# Editing a nanobody against Cdkl2

Our target is Cdkl2 from Acrasis kona, possibly a single domain of it: MKRIFTVIDLRVNHDKEIPLRADVRLENHRWEATSSRNDILSVSLKPGMQPGVKYPNHNATFVCRGLRAGQATVTFVYRLPNDTVELQKRRVIFNVLNK

Our starting nanobody, numbered sequentially along its chain, is: QVQLVESGGGLVQPGGSLRLSCAASGSTFNGILMGWYRQAPGKQRELVAHITRSGGTYYADSVKGRFTISRDNAKNTVYLQMNSLKPEDTAVYYCNEFRLRPESDGDYVLNKDPSWGQGTQVTVSS

In silico complex, binder last:
Amino acid sequence: MKRIFTVIDLRVNHDKEIPLRADVRLENHRWEATSSRNDILSVSLKPGMQPGVKYPNHNATFVCRGLRAGQATVTFVYRLPNDTVELQKRRVIFNVLNK
Amino acid sequence: QVQLVESGGGLVQPGGSLRLSCAASGSTFNGILMGWYRQAPGKQRELVAHITRSGGTYYADSVKGRFTISRDNAKNTVYLQMNSLKPEDTAVYYCNEFRLRPESDGDYVLNKDPSWGQGTQVTVSS
């Protein structure tokens, strides 16, 4: 059972970690993330959280940082590198709040 | 519902080749991810190769360079070309298909339970 992230409130200059689990049936697939508004909310992969391709579990943790008050959507997709087919898709809406 | 029918198995000497086919049918067939698995007697079923609808592929290390997965989307058929066969490749080969399961607001994941074919026997013996 995977948690579905829909809406998160996040203060400016605070971080929220979003853990995403690999599918053990799928090797070399990885999570990728994009923000709809990089000026409102940045997203980056937490260093050292994706082991090499020889491990069956490529869990990922993304760090989402609030930059400016507003709303942004982060989209996570799980796919083979360079493949256009997305085998999982998750979205999280961030309401970035002052203070 | 989805029906998957494997064919092309048989008896072959080491170093030989076989080509397996998996024909898919059914009103719910999607083909987003299809794969070949194999199970030898007394062993767990293991992934051999899989292919996405756009042609992205993965191969188990034990078959890389010897086996090629491919697909014909017009025929809803996936293939496994097996070259340089070894006795260790002896197994029942199964085709499967995963489908996307929608979640809220247009999110989706792979379903837990793929559709499976009945299998085709491959025997490599000298």

Every structure and outcome here is a computed prediction, and nothing has been measured in the lab.

## Step 1: G106W and L110P

For the G106W and L110P variant, predicted binding strength shrinks sharply against the reference, our best design so far, here the starting nanobody. The model cannot place it reliably. Both edits lie in CDR3, where Gly106 only grazes the target's Arg91, while Leu110 nestles against the target's Leu26 and Leu87 and pairs backbones with Leu87. Proline lacks an amide hydrogen and could disrupt that pairing, though the bulky tryptophan may also matter.

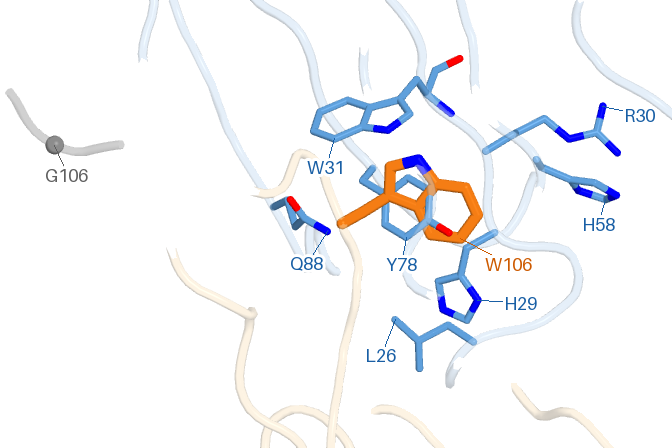
G106W laid onto the earlier pose, with the old side chain gray, the new one orange and target residues, including Leu26, Trp31 and Tyr78, blue. Here and below, any dashes link polar atoms that lie close in one sampled model; the text counts only contacts that most of the models share.

## Step 2: F98R and V109D

Next we model F98R with V109D, which appears to impair binding. In the reference, CDR3's Phe98 and Val109 rest against the target's Arg25 and Gln88, respectively. An arginine facing Arg25 might be repelled, but the variant's pose is too uncertain to tell.

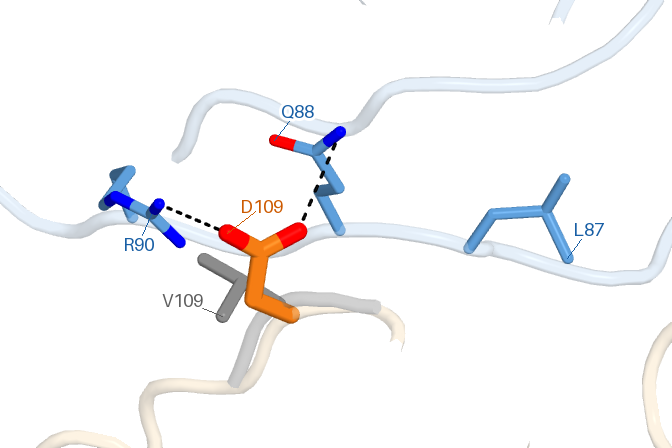
V109D near the target's Leu87, Gln88 and Arg90.

## Step 3: G56S and L110F

Per the model, G56S with L110F probably impairs recognition severely. Again, no dependable pose emerges. Gly56, in CDR2, sits at the fringe of the target's Leu80 and Asp83. Both edits add bulk, so either could cause crowding.

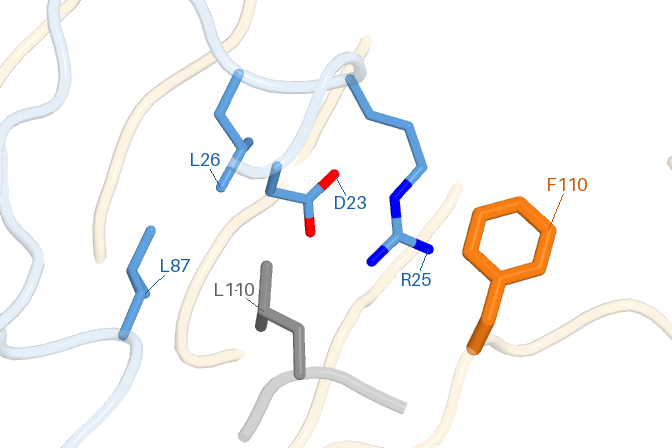
L110F laid onto the earlier pose, beside the target's Arg25, Leu26 and Leu87.

## Step 4: L110D

Think of L110D as a major downgrade to predicted binding. We have no trustworthy pose, but this time the edit stands alone. Aspartate is short and charged, presumably a poor partner for the target's oily Leu26 and Leu87.

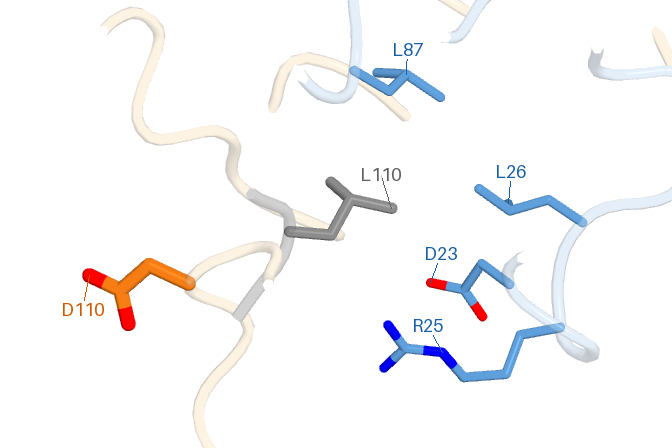
L110D laid onto the earlier pose, near the target's Asp23, Leu26 and Leu87.

## Step 5: N111F

By the model's reckoning, the N111F variant is a weaker binder than the reference. CDR3's Asn111 hydrogen-bonds to the target's Arg25 through its backbone, something phenylalanine could do in principle. With the new pose uncertain, the contacts leave this loss unexplained.

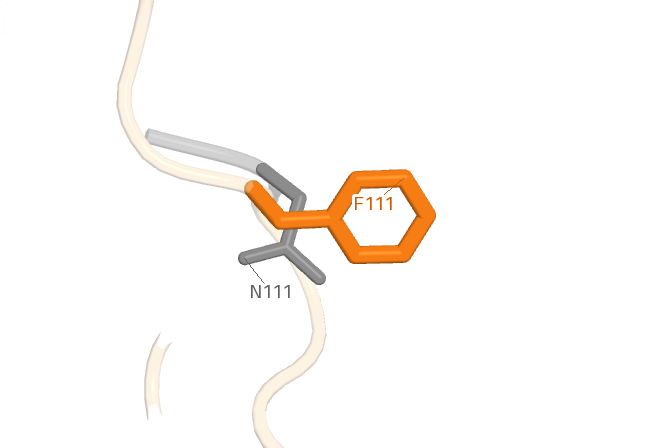
N111F, with no target residue close enough to draw.

## Step 6: Y58D and L110F

Per the model, Y58D with L110F probably lowers affinity. In CDR2, Tyr58 lies against the target's Glu27 and Asn28, and the aspartate replacing it hydrogen-bonds to Asn28. Phe110 still touches the target's two leucines but loses the backbone pairing with Leu87.

The binder also loses Glu103's salt bridge to Arg90, Val109's contact with Gln88 and Asn111's bond to Arg25. The larger ring may be displacing CDR3, although we cannot separate the edits here.

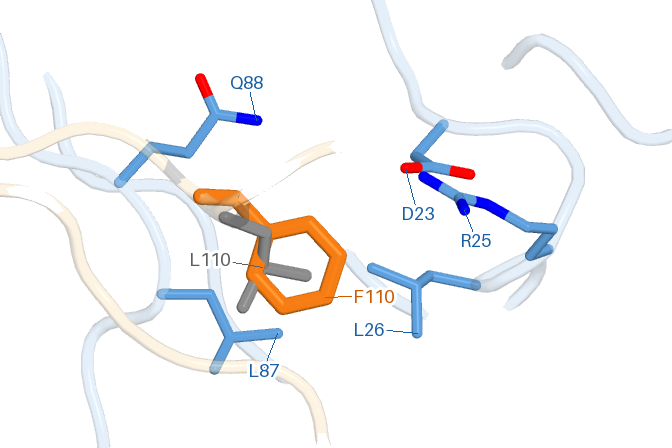
L110F beside the target's Arg25, Leu26 and Leu87.

## Step 7: Y58D and V109Y

For the Y58D and V109Y variant, predicted binding strength grows. The binder's Asp58 stays against the target's Glu27 and Asn28, now hydrogen-bonding to their backbone and to the Asn28 side chain. A small carboxylate seems well suited to this loop's hydrogen-bond donors. Our Tyr109 simply takes over valine's contact with Gln88. We carry both edits forward as the new reference.

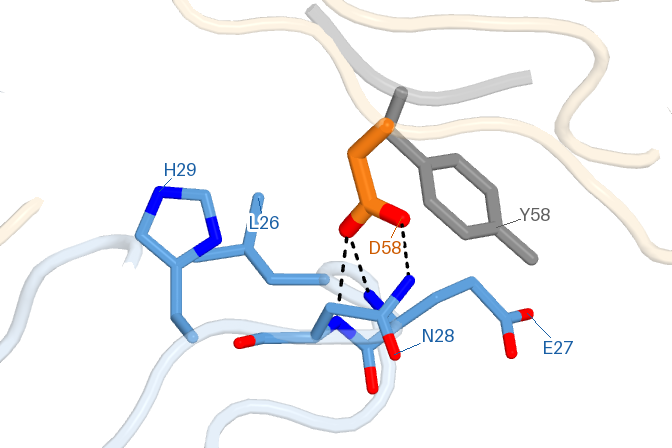
Y58D at the target's loop of Leu26, Glu27, Asn28 and His29.

## Step 8: F98L and Y109S

Modeled together, F98L and Y109S appear to leave binding essentially unaffected. The binder's smaller Leu98 and Ser109 still reach the target's Arg25 and Gln88, suggesting that neither position needs a ring. Our Glu103 loses its salt bridge to Arg90 with no evident net cost. We keep the reference.

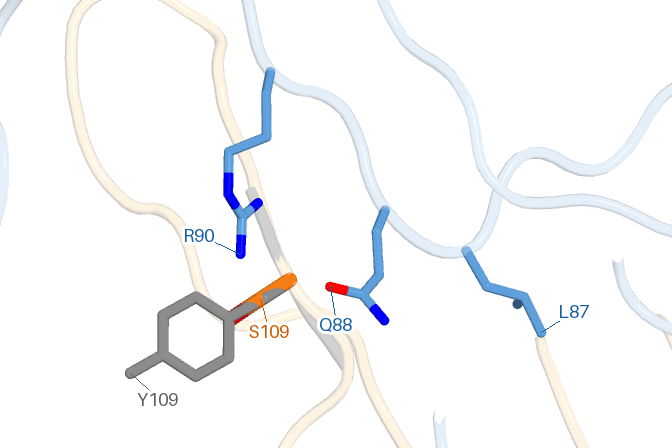
Y109S near the target's Leu87, Gln88 and Arg90.

## Step 9: E103L

Per the model, E103L probably enhances recognition of the target. This CDR3 position trades its salt bridge with the target's Arg90 for a nonpolar contact with the same residue, and the binder's Asp107 settles more closely against Arg91.

Why might giving up a charge pair help? Exposed salt bridges compete with water and are often worth little, while arginine's hydrocarbon stem offers leucine a useful surface. This variant becomes the reference.

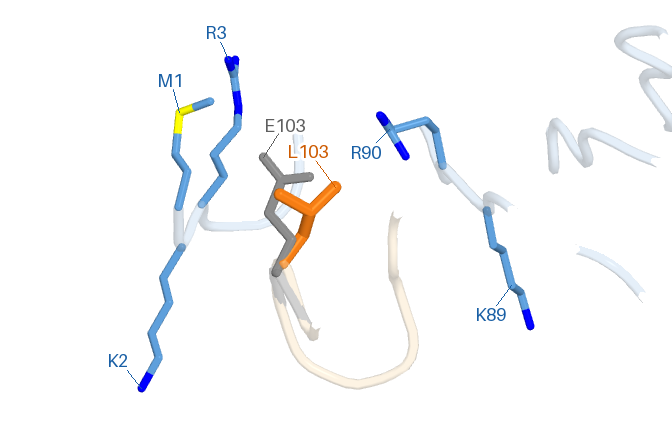
E103L near the target's Arg3, Lys89 and Arg90.

## Step 10: G56N and S104D

Think of G56N with S104D as a downgrade to predicted binding. The binder's Asn56 gains a hydrogen bond to the target's Asp83, and Asp104, in CDR3, swaps serine's contact with Ile4 for a salt bridge to Arg3. Our Asp58 even picks up Leu80. These gains do not explain the outcome, so notice that added contacts need not mean a better design.

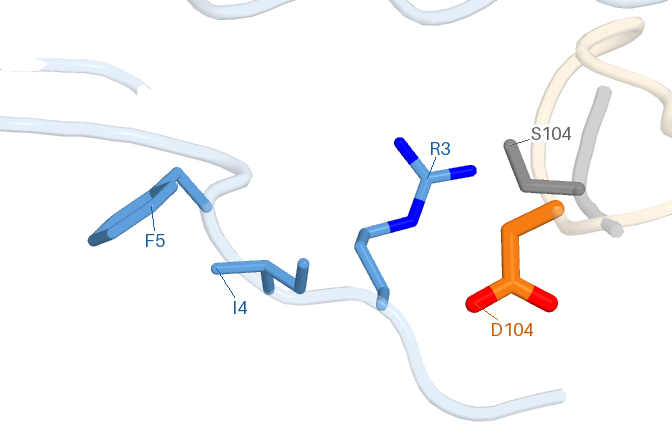
S104D beside the target's Arg3, Ile4 and Phe5.

## Step 11: L110E

By the model's reckoning, the L110E variant is a far weaker binder than the reference. It cannot be positioned with confidence. Glutamate reaches farther than aspartate but still brings a charge to the target's Leu26 and Leu87, so extra length apparently does not fix the mismatch.

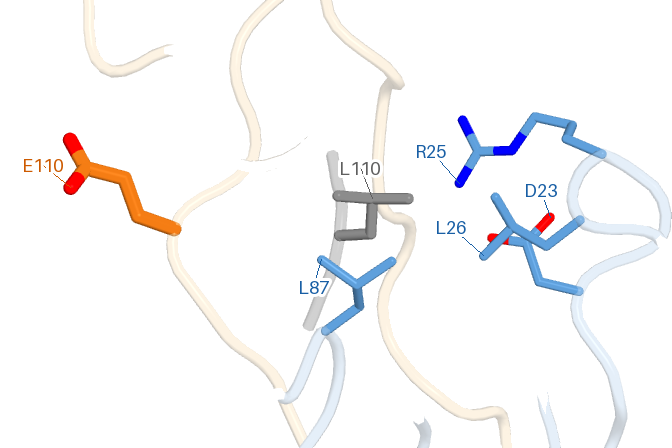
L110E laid onto the earlier pose, near the target's Asp23, Leu26 and Leu87.

## Step 12: L103G

Per the model, L103G probably lowers affinity. Without a side chain, the binder's position 103 lets go of the target's Arg90 and merely skims Arg3, while our Asp107 loses its closer fit against Arg91. This suggests that leucine contributes something of its own, beyond removing glutamate, though glycine may also loosen the loop.

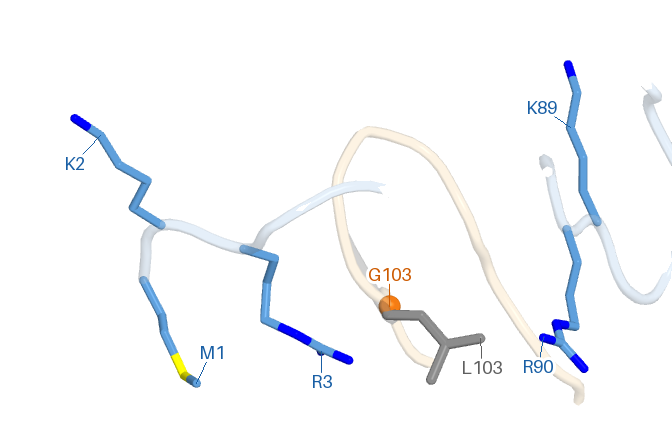
L103G near the target's Arg3, Lys89 and Arg90.

## Step 13: F98L and D107H

For the F98L and D107H variant, predicted binding strength shrinks drastically. The binder's Leu98 keeps its contact with the target's Arg25. His107 retains aspartate's hydrogen bond to the Arg91 backbone and reaches Ile4, but gives up the Arg91 salt bridge and the contact with Lys89.

Our Leu103 also leaves Arg90, and the backbone bonds from our Tyr108 to Arg90 and our Lys112 to Arg25 disappear. Since F98L was tolerated in step 8, suspicion falls on removing the negative charge beside this basic stretch of the target.

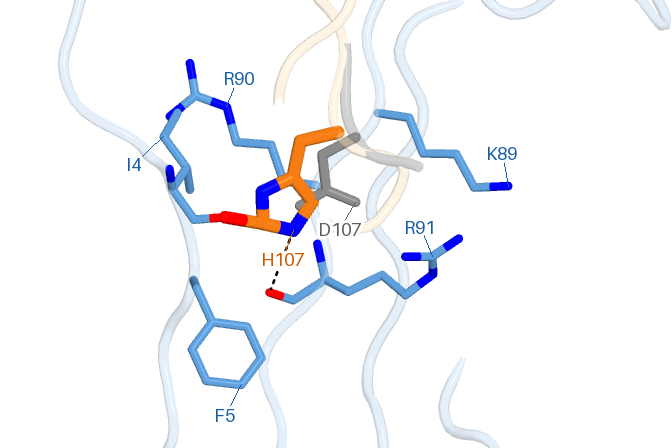
D107H among the target's Ile4, Lys89, Arg90 and Arg91.

## Step 14: D58Y

Here we model the reversal D58Y, and it appears to impair binding. The binder's restored tyrosine touches the target's Glu27 and Asn28 and hydrogen-bonds to Glu27, but the bonds to the loop's backbone and to Asn28 are gone. This isolates one edit from step 7 and supports aspartate as a contributor to that gain.

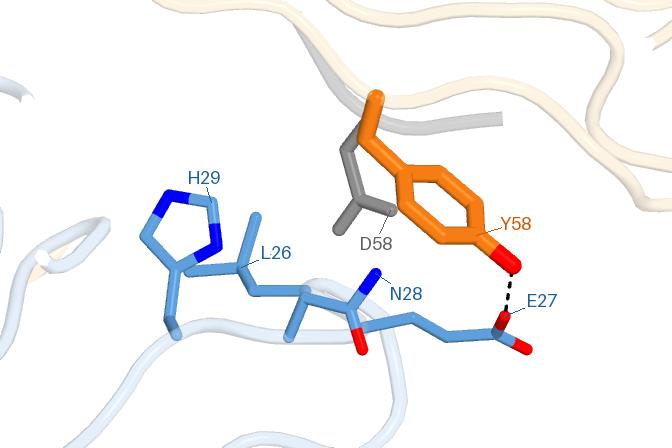
D58Y beside the target's Glu27, Asn28 and His29.

## Step 15: N111L

Per the model, N111L probably impairs recognition severely. The binder's position 111 loses its backbone hydrogen bond to the target's Arg25 and now only brushes that residue. Both hydrophobic replacements have fared poorly here, so perhaps a polar side chain helps hold the loop's shape.

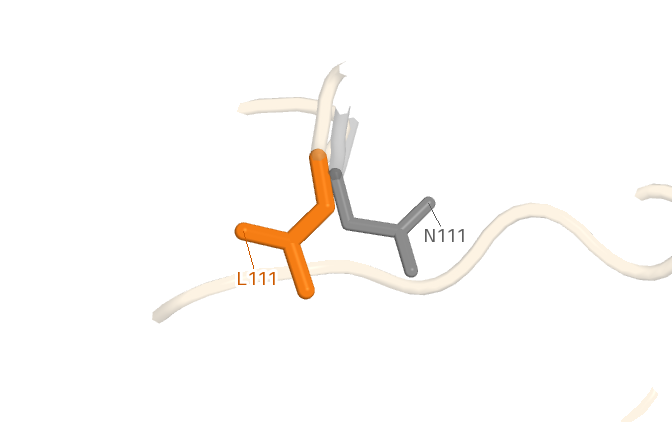
N111L, with no target residue near enough to be shown.

## Step 16: Y109I

Think of Y109I as a neutral edit for predicted binding. The binder's isoleucine leans on the target's Gln88 as tyrosine does, although our neighboring Tyr108 drops its backbone bond to Arg90. Position 109 again looks accommodating, and the reference stays.

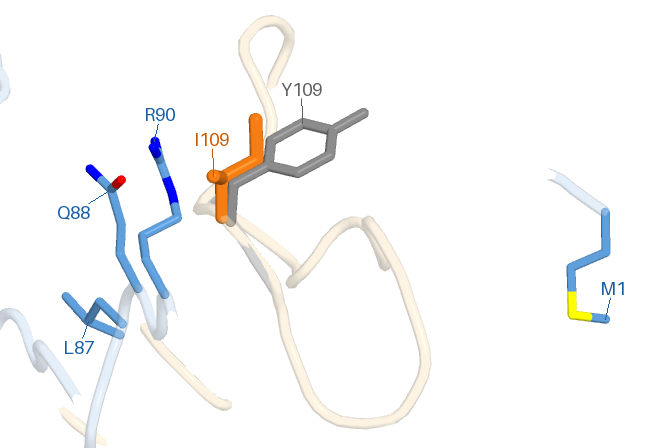
Y109I near the target's Leu87, Gln88 and Arg90.

## Step 17: Y108L

By the model's reckoning, the Y108L variant is a much weaker binder than the reference. CDR3's Tyr108 stretches along the target's Glu86 through Lys89 and hydrogen-bonds to Glu86. Leucine keeps the backbone bonds to Lys89 and Arg90 but no longer reaches Glu86 or Leu87.

Our Tyr109 gains a hold on Arg90, yet Leu103 leaves it and Asp107 loses its Arg91 salt bridge. The long ring and its hydroxyl probably anchor this whole segment.

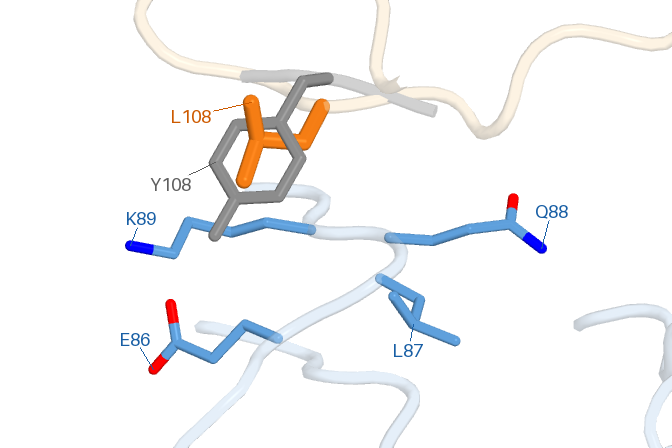
Y108L along the target's Glu86, Leu87, Gln88 and Lys89.

## Step 18: S54T

Per the model, S54T probably does not alter affinity. This CDR2 threonine preserves serine's hydrogen bond to the target's Asp83 and adds a contact with Val85. The shared hydroxyl seems sufficient, and we keep the reference.

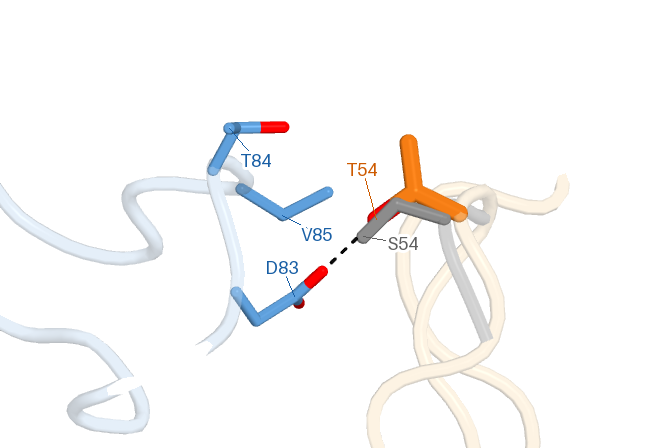
S54T beside the target's Asp83, Thr84 and Val85.

## Step 19: Y109S and N111Q

For the Y109S and N111Q variant, predicted binding strength grows. The binder's Ser109 now hydrogen-bonds to the target's Gln88, where tyrosine only rests against it. Our Gln111 remains polar and keeps the backbone bond to Arg25, while Asp107 eases away from Arg91 but keeps its salt bridge.

The serine's bond may help, but Y109S was part of a neutral pair in step 8, and neither edit is tested alone. We carry both forward.

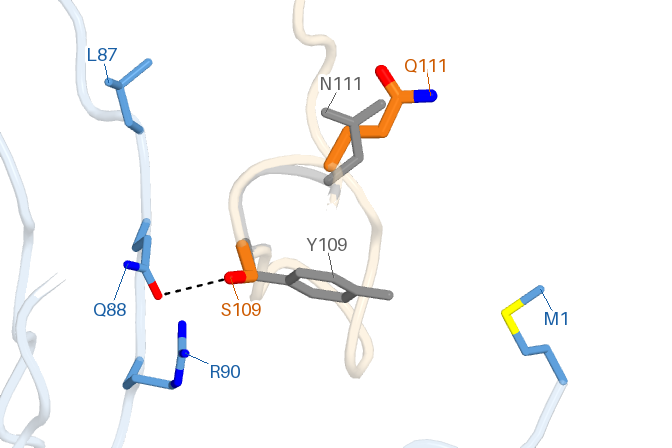
Y109S and N111Q, with the target's Met1, Leu87, Gln88 and Arg90.

## The resulting design

Our best design overall comes from step 19: QVQLVESGGGLVQPGGSLRLSCAASGSTFNGILMGWYRQAPGKQRELVAHITRSGGTDYADSVKGRFTISRDNAKNTVYLQMNSLKPEDTAVYYCNEFRLRPLSDGDYSLQKDPSWGQGTQVTVSS

Relative to the start, it carries Y58D, E103L, V109S and N111Q. It is predicted to bind far better, with a confidently modeled interface.

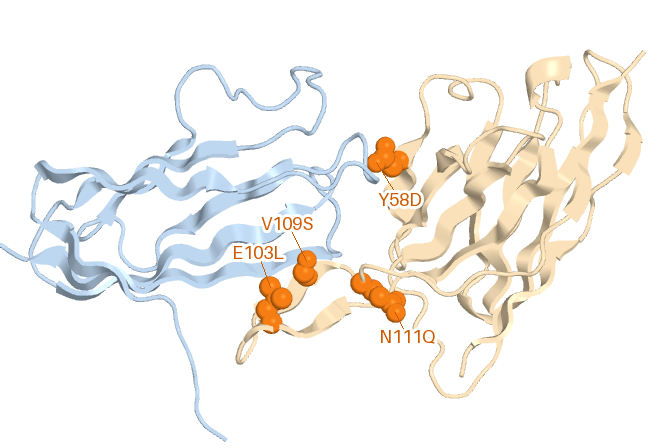
The final complex, with the target pale blue, the binder pale orange and side chains that differ from the start as orange spheres.

## What this target wants from a binder

The predictions favor a CDR3 that runs along the target's Leu87 to Arg91 strand, pairing backbones through binder positions 108 and 110. They favor leucine at 110 for the target's Leu26 and Leu87, tyrosine at 108 to reach Glu86, and probably aspartate at 107 for Arg91. At binder position 103, leucine against Arg90 does better than glutamate or glycine.

In CDR2, they favor aspartate at 58 for the target's Glu27 and Asn28 loop, while either serine or threonine at 54 serves Asp83. Binder position 111 appears to prefer a polar amide, with its backbone bonded to Arg25. There is more freedom at 109, which accepts serine, tyrosine or isoleucine, and at 98, where leucine can stand in for phenylalanine.

The predictions argue against acidic side chains at 110, hydrophobic ones at 111 and trading the tyrosine at 108 for leucine. Proline or phenylalanine at 110 and histidine at 107 also look risky, though each appears only alongside another edit. Above all, they favor keeping the nanobody's CDR3 seated along the target's strand.